Mutational analysis of a minibinder modelled against a Chloroflexota oxidase-family protein

A tyrosine, carried on a helix with arginines close by, was the most distinctive residue of the site examined here. The target was a pyridoxamine 5'-phosphate oxidase family protein from Chloroflexota, possibly a single domain of it, and the binder was a 78-residue helical miniprotein. Every structure and every outcome described here was computed, and none was measured.

The target had the sequence: MGTLHLPPEVEAVFREFRTCEFTTVNRQGQPLTWPTEPYYDAPEGRLIVTASIAFPVKAYNARRHPQVAMLFSDPTGAPLSDPPAVLVQGEATVTELVDDPAWSYAMFKESVLRQPRARSFVSNPLARRLFTFQFQRLAICVQPQRILVWPRGDRGQTPTELEVRYVE

The starting binder had the sequence: FFEGFFDHLINNPDYSDEEIVETVADFVKVLLNSGLNEEALKYLKKIKGTEPYKKHRKIFLEKLKKFMSDEEIDKILG

Predicted structure:
């Protein structure tokens, strides 16, 4: 597939936002939305979110019903000036448990490097068990099908729809 | 907290029976990889008598075979 052809300001959103609002449909047909950390896999032209196996429900929802959405509306923590808001609608493919530490570290190193060194995790049995699962996760790989953009985040206006294309 | 995790999972309508067995198998894999063998055995014993396991034993065993030998599986699950 290759890298998505994106306006620079949209690519910056995918690369720099710390959170997105990730929407799946549950077993009862109800849409559910979670704030989650997005990752942009530029070489493969896709977006990735993950789930711990202790809380896999969003991954299983996306596996059952692959049509998902990612809303990039909150620029907090991103080094961007007046970024657009971006809605991605796409098709999810969900991995089995990823147990490759090198892959997990490459995807999450910024989040890992921000964490306090793990003193509280060592002294708390629940925290220690949850920390054990941090690098063994289900990956939810979202292939964009539709991208809507609100310049400067002005959601009072009709968004611009981008054609999903790949750089050659 | 972890002793209640299994009961919460097995009774949670957000998961199908297939997903329950998949989650427990993945949980066992992580525990074994972390050296927490007694905890892993506890979850294996708990899942063995449940309806999700009875319905989807094949899925569960296939996931276990990726990281346990047939001899280890037979010893635990009989």
């Amino acid at each position: 597939m290759g890298t998505l052809h994106l306006p620079p300001e949209v690519e910056a959103v995918f690369r720099e936002f710390r959170t997105c609002e990730f929407t799946t449909v549950n077993r009862q047909g109800q849409p559910l939305t979670w704030p989650t950390e997005p990752y942009y896999d530029a070489p493969e032209g896709r977006l990735i979110v993950t789930a711990s196996i202790a809380f896999p429900v969003k991954a299983y929802n996306a596996r059952r019903h692959p049509q998902v959405a990612m809303l990039f509306s909150d620029p907090t923590g991103a080094p961007l000036s007046d970024p657009p808001a971006v809605l991605v609608q796409g098709e999810a493919t969900v991995t089995e448990l990823v147990d490759d530490p090198a892959w997990s570290y490459a995807m999450f190193k910024e989040s890992v490097l921000r964490q306090p060194r793990a003193r509280s995790f060592v002294s708390n049995p629940l925290a220690r068990r949850l920390f054990t699962f941090q690098f063994q996760r289900l990956a939810i790989c979202v292939q964009p099908q539709r991208i809507l953009v609100w310049p400067r985040g002005d959601r009072g206006q009709t968004p611009t729809e981008l054609e999903v294309r790949y750089v050659e | 907290f972890f002793e209640g995790f299994f009961d919460h999972l097995i009774n949670n309508p957000d998961y199908s029976d297939e997903e329950i067995v998949e989650t427990v198998a993945d949980f066992v894999k992580v525990l074994l990889n972390s050296g927490l063998n007694e905890e892993a055995l506890k979850y294996l014993k708990k899942i063995k008598g449940t309806e999700p396991y009875k319905k989807h034993r094949k899925i569960f065993l296939e996931k276990l075979k990726k990281f346990m030998s047939d001899e280890e599986i037979d010893k635990i699950l009989g």

In the starting model, the binder's second helix lay across the site. At one end, binder residues E19, E22 and T23, together with Y15 from the preceding loop, gathered around the target's tyrosine, Y60. Further along, binder F27 and V30 rested against a hydrophobic patch formed by target I53 and F133. Each round introduced mutations into the current lead, the best design up to that point, and the variant was judged against that lead.

Round 1 combined E22Q and K29M, both on the second helix. Binder E22 had leaned on target Y60 and formed a salt bridge with R63, while binder K29 had lain against target D99 and paired with its charge. Predicted binding weakened relative to the current lead, and the pair was dropped. Q22 retained a hydrogen bond to R63, but M29 only grazed target L97. New contacts from binder F2 and L31 to target F133 did not compensate. The loss of charge pairing was the likely cause, although this round could not apportion it between the mutations.

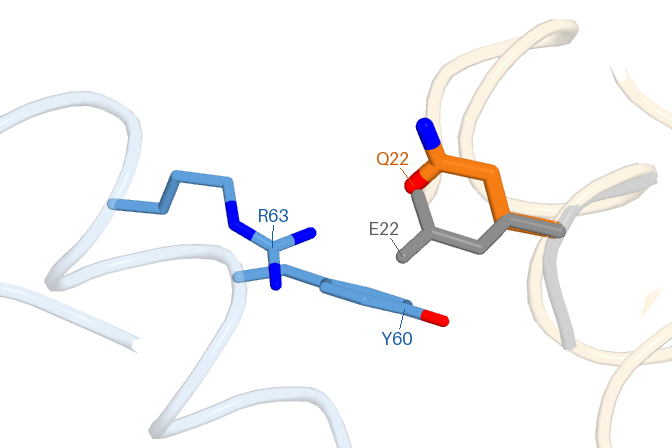
E22Q beside target Y60 and R63, with the old side chain in gray, the new one in orange and the target's residues in blue. These views use one predicted model apiece and draw its polar contacts as dashes; only those that persist from model to model count as bonds in the text.

Round 2 tested S34W, late in the same helix, where the serine had only brushed target T132. The computed change in binding was negligible, and the serine stayed. The tryptophan did settle against T132, so there was room for a large ring, but this contact with a small, partly polar residue apparently added little.

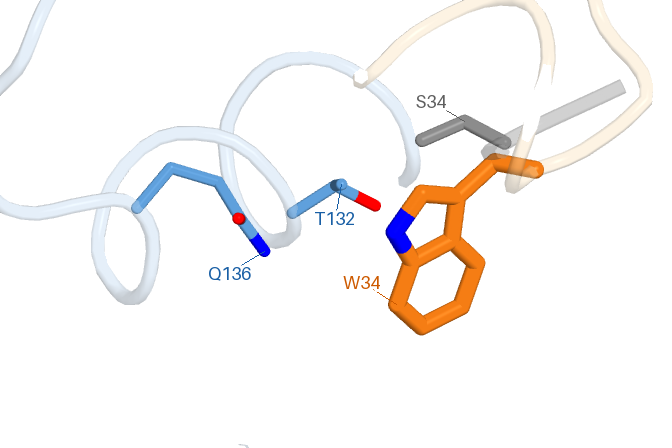
S34W with target T132 and Q136.

Round 3 paired T23Y with V30H. Binder T23 had been hydrogen-bonded to target Y60, and V30 had nestled among target I53, F133 and Q136. With these mutations, recognition of the target was expected to deteriorate sharply, and neither was kept. The variant could not be placed reliably on the target, so no new contacts could be read. Both mutations enlarged side chains facing the site, and either might have crowded it.

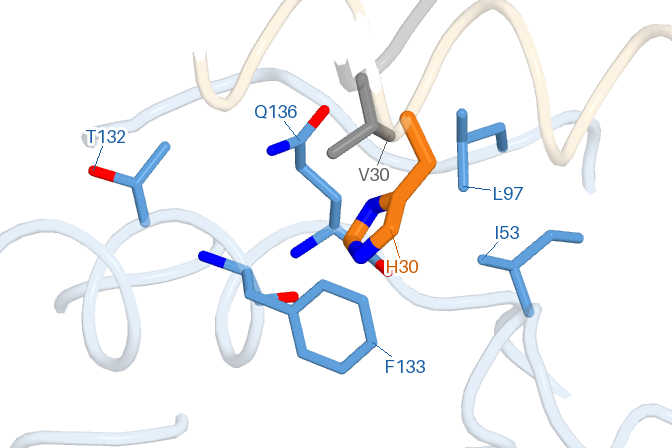
V30H among target I53, L97, T132, F133 and Q136.

Round 4 made V30H alone, again replacing the valine that met target I53, F133 and Q136. The variant was predicted to lose a great deal of affinity and was discarded. Once more the binder had no dependable position on the target. A larger, polar imidazole probably fitted poorly into a mostly hydrophobic space that suited a compact valine. Since V30H sufficed to produce the loss, the preceding round said little about T23Y.

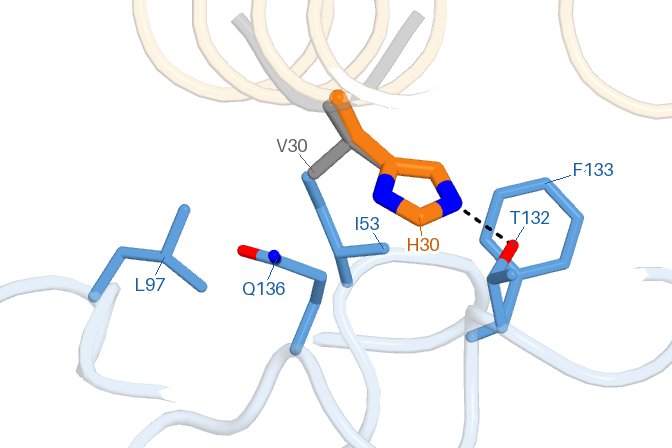
V30H as a single mutation, with target I53, L97, T132, F133 and Q136.

Round 5 brought together D14V and T23S. Binder D14, in the loop before the second helix, had formed a backbone hydrogen bond with target R64, and T23 had bonded to Y60. Modelled binding was far weaker than that of the current lead, which was retained. No trustworthy arrangement of the complex emerged. Serine preserved the threonine's hydroxyl but lacked its methyl group, whereas valine removed a charge from the loop, and their effects could not be separated.

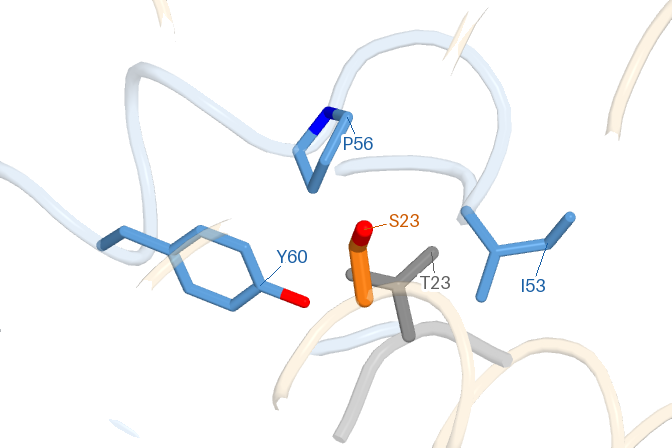
T23S near target I53, P56 and Y60.

Round 6 introduced E39D in the binder's third helix, where the glutamate had made no consistent contact with the target. The calculations showed essentially no change in binding, and the mutation was not adopted. The aspartate likewise stayed clear of the target. Shortening a side chain outside the interface while conserving its charge presumably disturbed little.

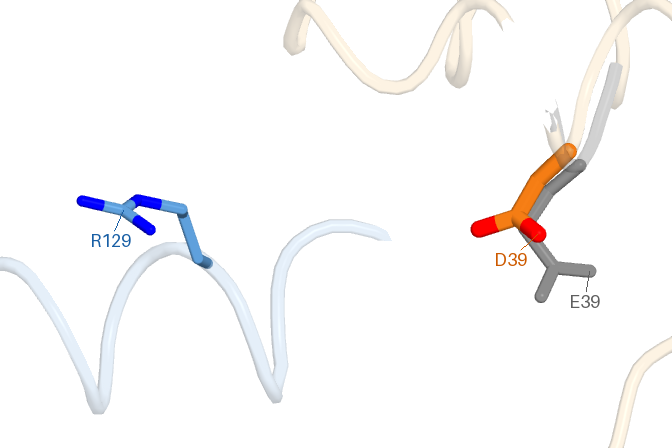
E39D with target R129.

Round 7 returned to the binder's loop with D14L, replacing the aspartate whose backbone had bonded to target R64. Recognition was predicted to suffer severely, and the aspartate remained. The bound position became uncertain. The original contact did not explain this, because leucine has the same backbone groups. The aspartate may have supported the shape of the loop, or its negative charge may have suited the neighbourhood of target R27 and R64. Either reading also fitted the earlier result with valine.

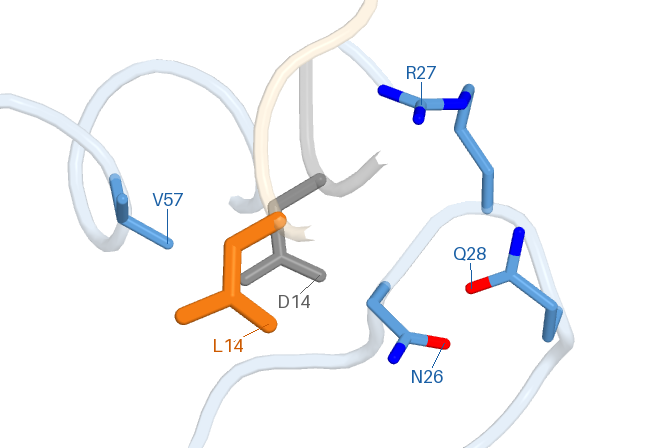
D14L with target N26, R27, Q28 and V57.

Round 8 examined E19D, early in the second helix, where the glutamate had rested on target Y60 and formed a salt bridge with R64. The variant was expected to keep roughly the affinity of the current lead and did not replace it. D19 preserved both interactions. Nearby, binder S16 moved against target R27, while binder P13 lost its backbone hydrogen bond to target Q28. The length of the acidic side chain thus seemed to matter little, provided that it still reached R64.

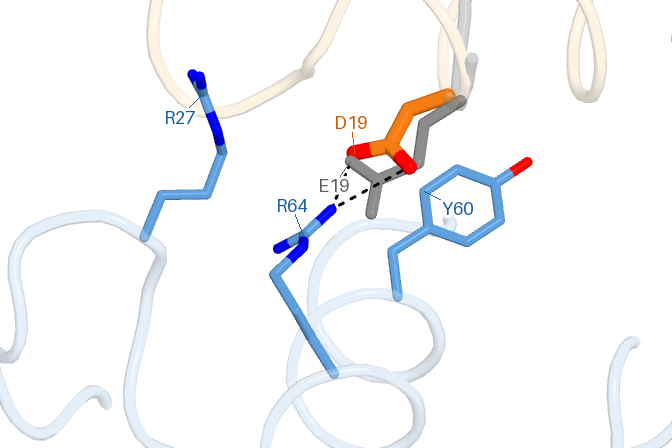
E19D with target R27, Y60 and R64.

Round 9 tested K29D, reversing the charge of the binder lysine that had paired with target D99. Computed binding weakened relative to the current lead, so the lysine was kept. Like the earlier methionine, D29 only skimmed target L97, and binder F2 and L31 again gained contact with target F133. Neutral and acidic replacements had now each accompanied a decline, which pointed to the missing salt bridge as the common cause.

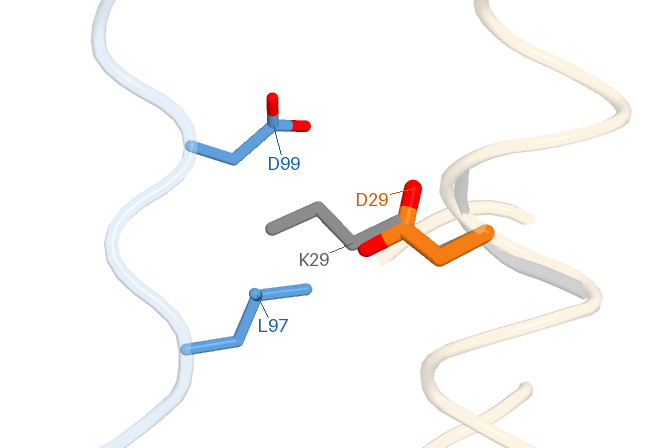
K29D with target L97 and D99.

Round 10 made S16P, just before the second helix, where the serine had lightly touched target R27. The predicted change in binding was a large decrease, and the mutation was rejected. The complex could not be modelled with confidence. So faint a contact hardly accounted for the effect. Serine often caps the start of a helix, and proline, which lacks the hydroxyl and restricts the backbone, may have reshaped the junction between loop and helix.

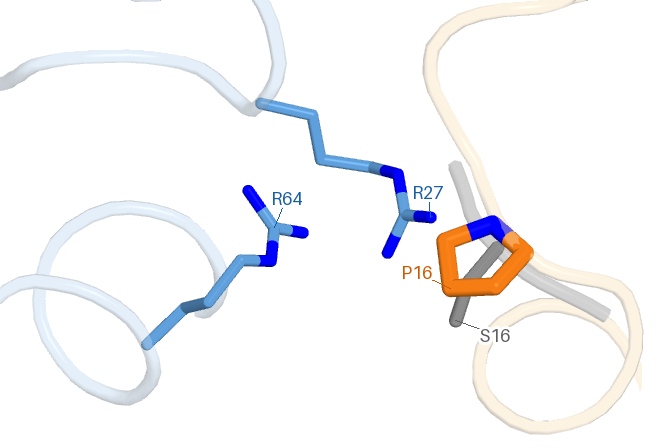
S16P with target R27 and R64.

Round 11 combined the charge reversals E39K and K63E. Binder E39 had made no lasting contact, and binder K63, on the fourth helix, had just reached target E96. Once both were made, modelled recognition deteriorated greatly, and the lead stood. No reliable binding mode was found. A glutamate at binder position 63 might have been repelled by target E96, and a lysine at 39 by target R129, but neither mutation was tested alone.

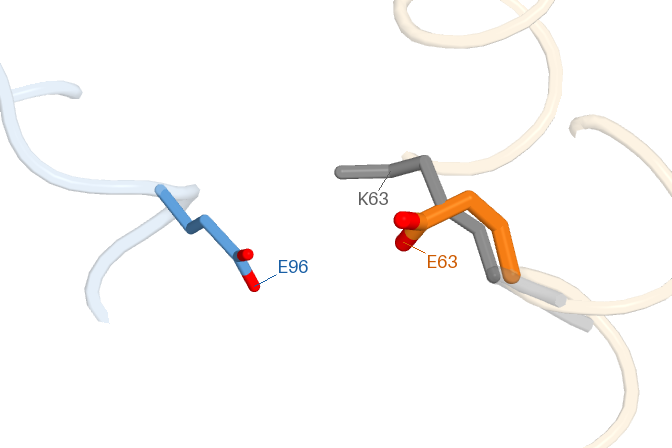
K63E with target E96.

Round 12 joined D14R to E19D. Both original binder residues had engaged target R64, D14 through its backbone and E19 through a salt bridge, with E19 also touching Y60. The variant was predicted to lose much of its affinity and was set aside. Its placement on the target was again unresolved. Because E19D alone had been tolerated, D14R was the likelier cause. Valine, leucine and arginine had all accompanied large losses at this position, suggesting a need for the small acidic side chain.

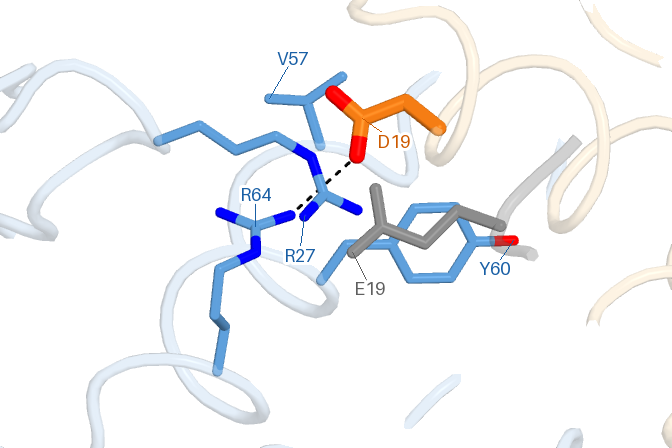
E19D with target R27, V57, Y60 and R64.

Round 13 introduced F1M at the binder's N terminus, where the phenylalanine had made no regular contact with the target. Predicted binding improved, and the variant became the current lead. M1 lightly touched target L126 and L130. Binder F2 came to rest on target F133, while binder V30 gained contact with target L97 and a backbone hydrogen bond to Q136. The flexible methionine may have let the terminus and second helix settle more closely, since its own contacts seemed too slight to explain the gain.

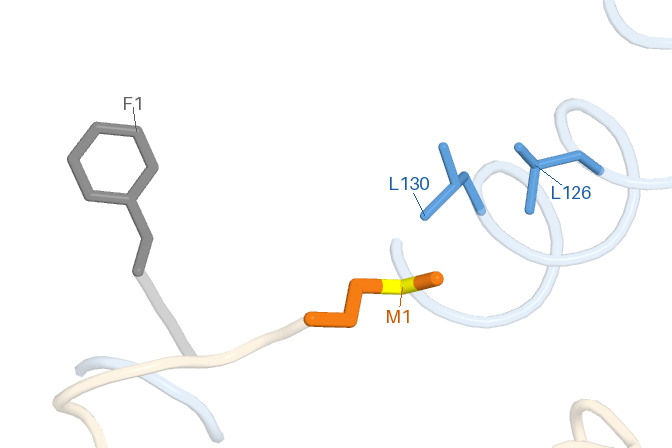
F1M with target L126 and L130, the old binder being laid onto the new pose.

Round 14 added T23I and L32H to that lead. Binder T23 had been hydrogen-bonded to target Y60, whereas L32 had not steadily engaged the target. The computed change in binding was an increase, and both mutations were carried forward. I23 gave up the hydrogen bond and fitted against target I53, P56 and Y60, while H32 stayed out of the interface. Binder D14, E19 and S34 gained packing against target N26, R64 and T132, respectively. In exchange, binder P13 lost its backbone bond to R27, Y15 left P56, and E22 lost its salt bridge to R63. Isoleucine's better match to these largely nonpolar surroundings was the plausible explanation, though a contribution from L32H could not be excluded.

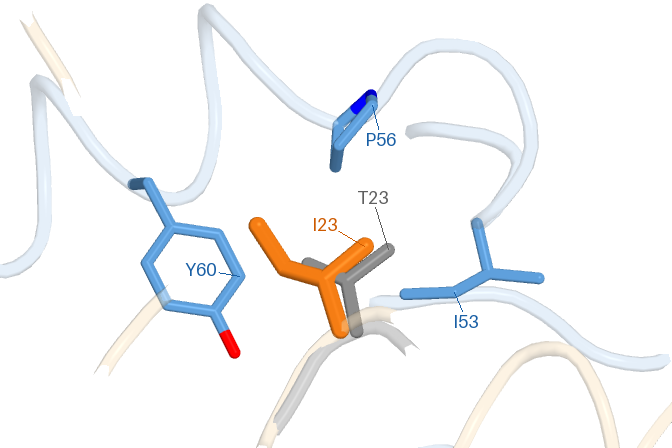
T23I with target I53, P56 and Y60.

Round 15 paired D26E with S34A. Binder D26 had lain against target I53 and L97, close to the like charge of E96. In the current lead, binder S34 touched target T132 and F133 and formed hydrogen bonds to the F133 backbone and to Q136. Recognition was expected to deteriorate markedly with these mutations, and neither was retained. E26 kept I53 but lost L97 and remained near E96, while A34 touched only T132. The salt bridge from binder K29 to target D99 also disappeared. Removal of the serine hydroxyl and a poorer fit of the longer acid could both have contributed.

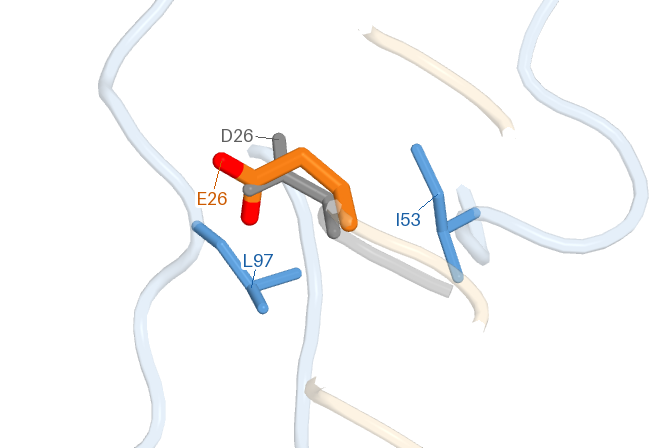
D26E with target I53 and L97.

Round 16 tested I20V on the second helix, at a position with no persistent target contact. The variant was predicted to keep about the same affinity, and the lead was unchanged. Valine made no steady contact either, and the binder apparently tolerated a slightly smaller hydrophobic residue there.

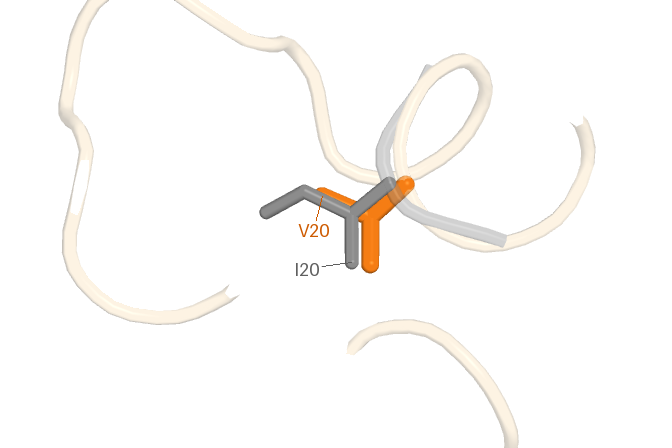
I20V, with no target residue close enough to be drawn.

The best design overall was therefore the lead from round 14, carrying F1M, T23I and L32H. Its interface was modelled with confidence, and its predicted binding was far better than that of the starting design.

Its sequence was: MFEGFFDHLINNPDYSDEEIVEIVADFVKVLHNSGLNEEALKYLKKIKGTEPYKKHRKIFLEKLKKFMSDEEIDKILG

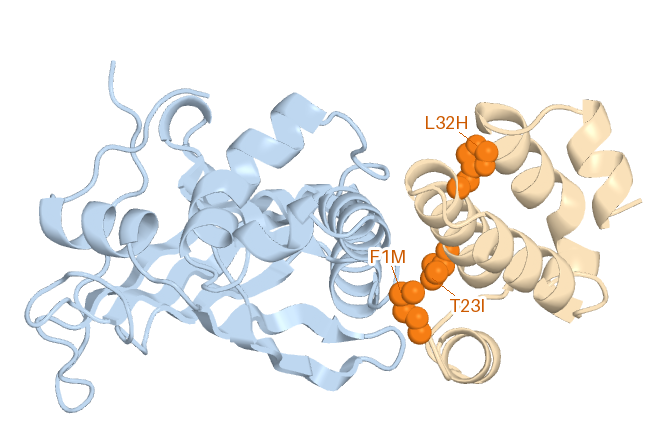
The whole final complex, with the target in pale blue, the binder in pale orange and the side chains that differ from the start as orange spheres.

Taken together, the predictions favored a binder whose second helix presented a hydrophobic face to target I53, P56, Y60, L97 and F133. This face comprised an isoleucine at binder position 23, gained alongside L32H, a phenylalanine at 27, a compact valine at 30 and a leucine at 31. A flexible methionine at position 1 reached target L130, and binder F2, F5 and Y15 covered target F133, A54 and Y60, respectively. The roles of F2, F5, Y15, F27 and L31 were inferred from contacts alone.

Around this core, the models favored matching polar groups: aspartate at binder position 14 near target N26 and R64, either acid at 19 for R64, and lysine at 29 for D99. Less directly, they supported keeping lysine at 63 for target E96, along with aspartate at 26 and a hydrogen-bonding serine at 34. The predictions argued against histidine at 30, proline at 16, hydrophobic or basic residues at 14, and loss of the positive charge at 29, and also against E39K with K63E and D26E with S34A. Added bulk at 34 and conservative changes at 20 and 39 offered no computed advantage.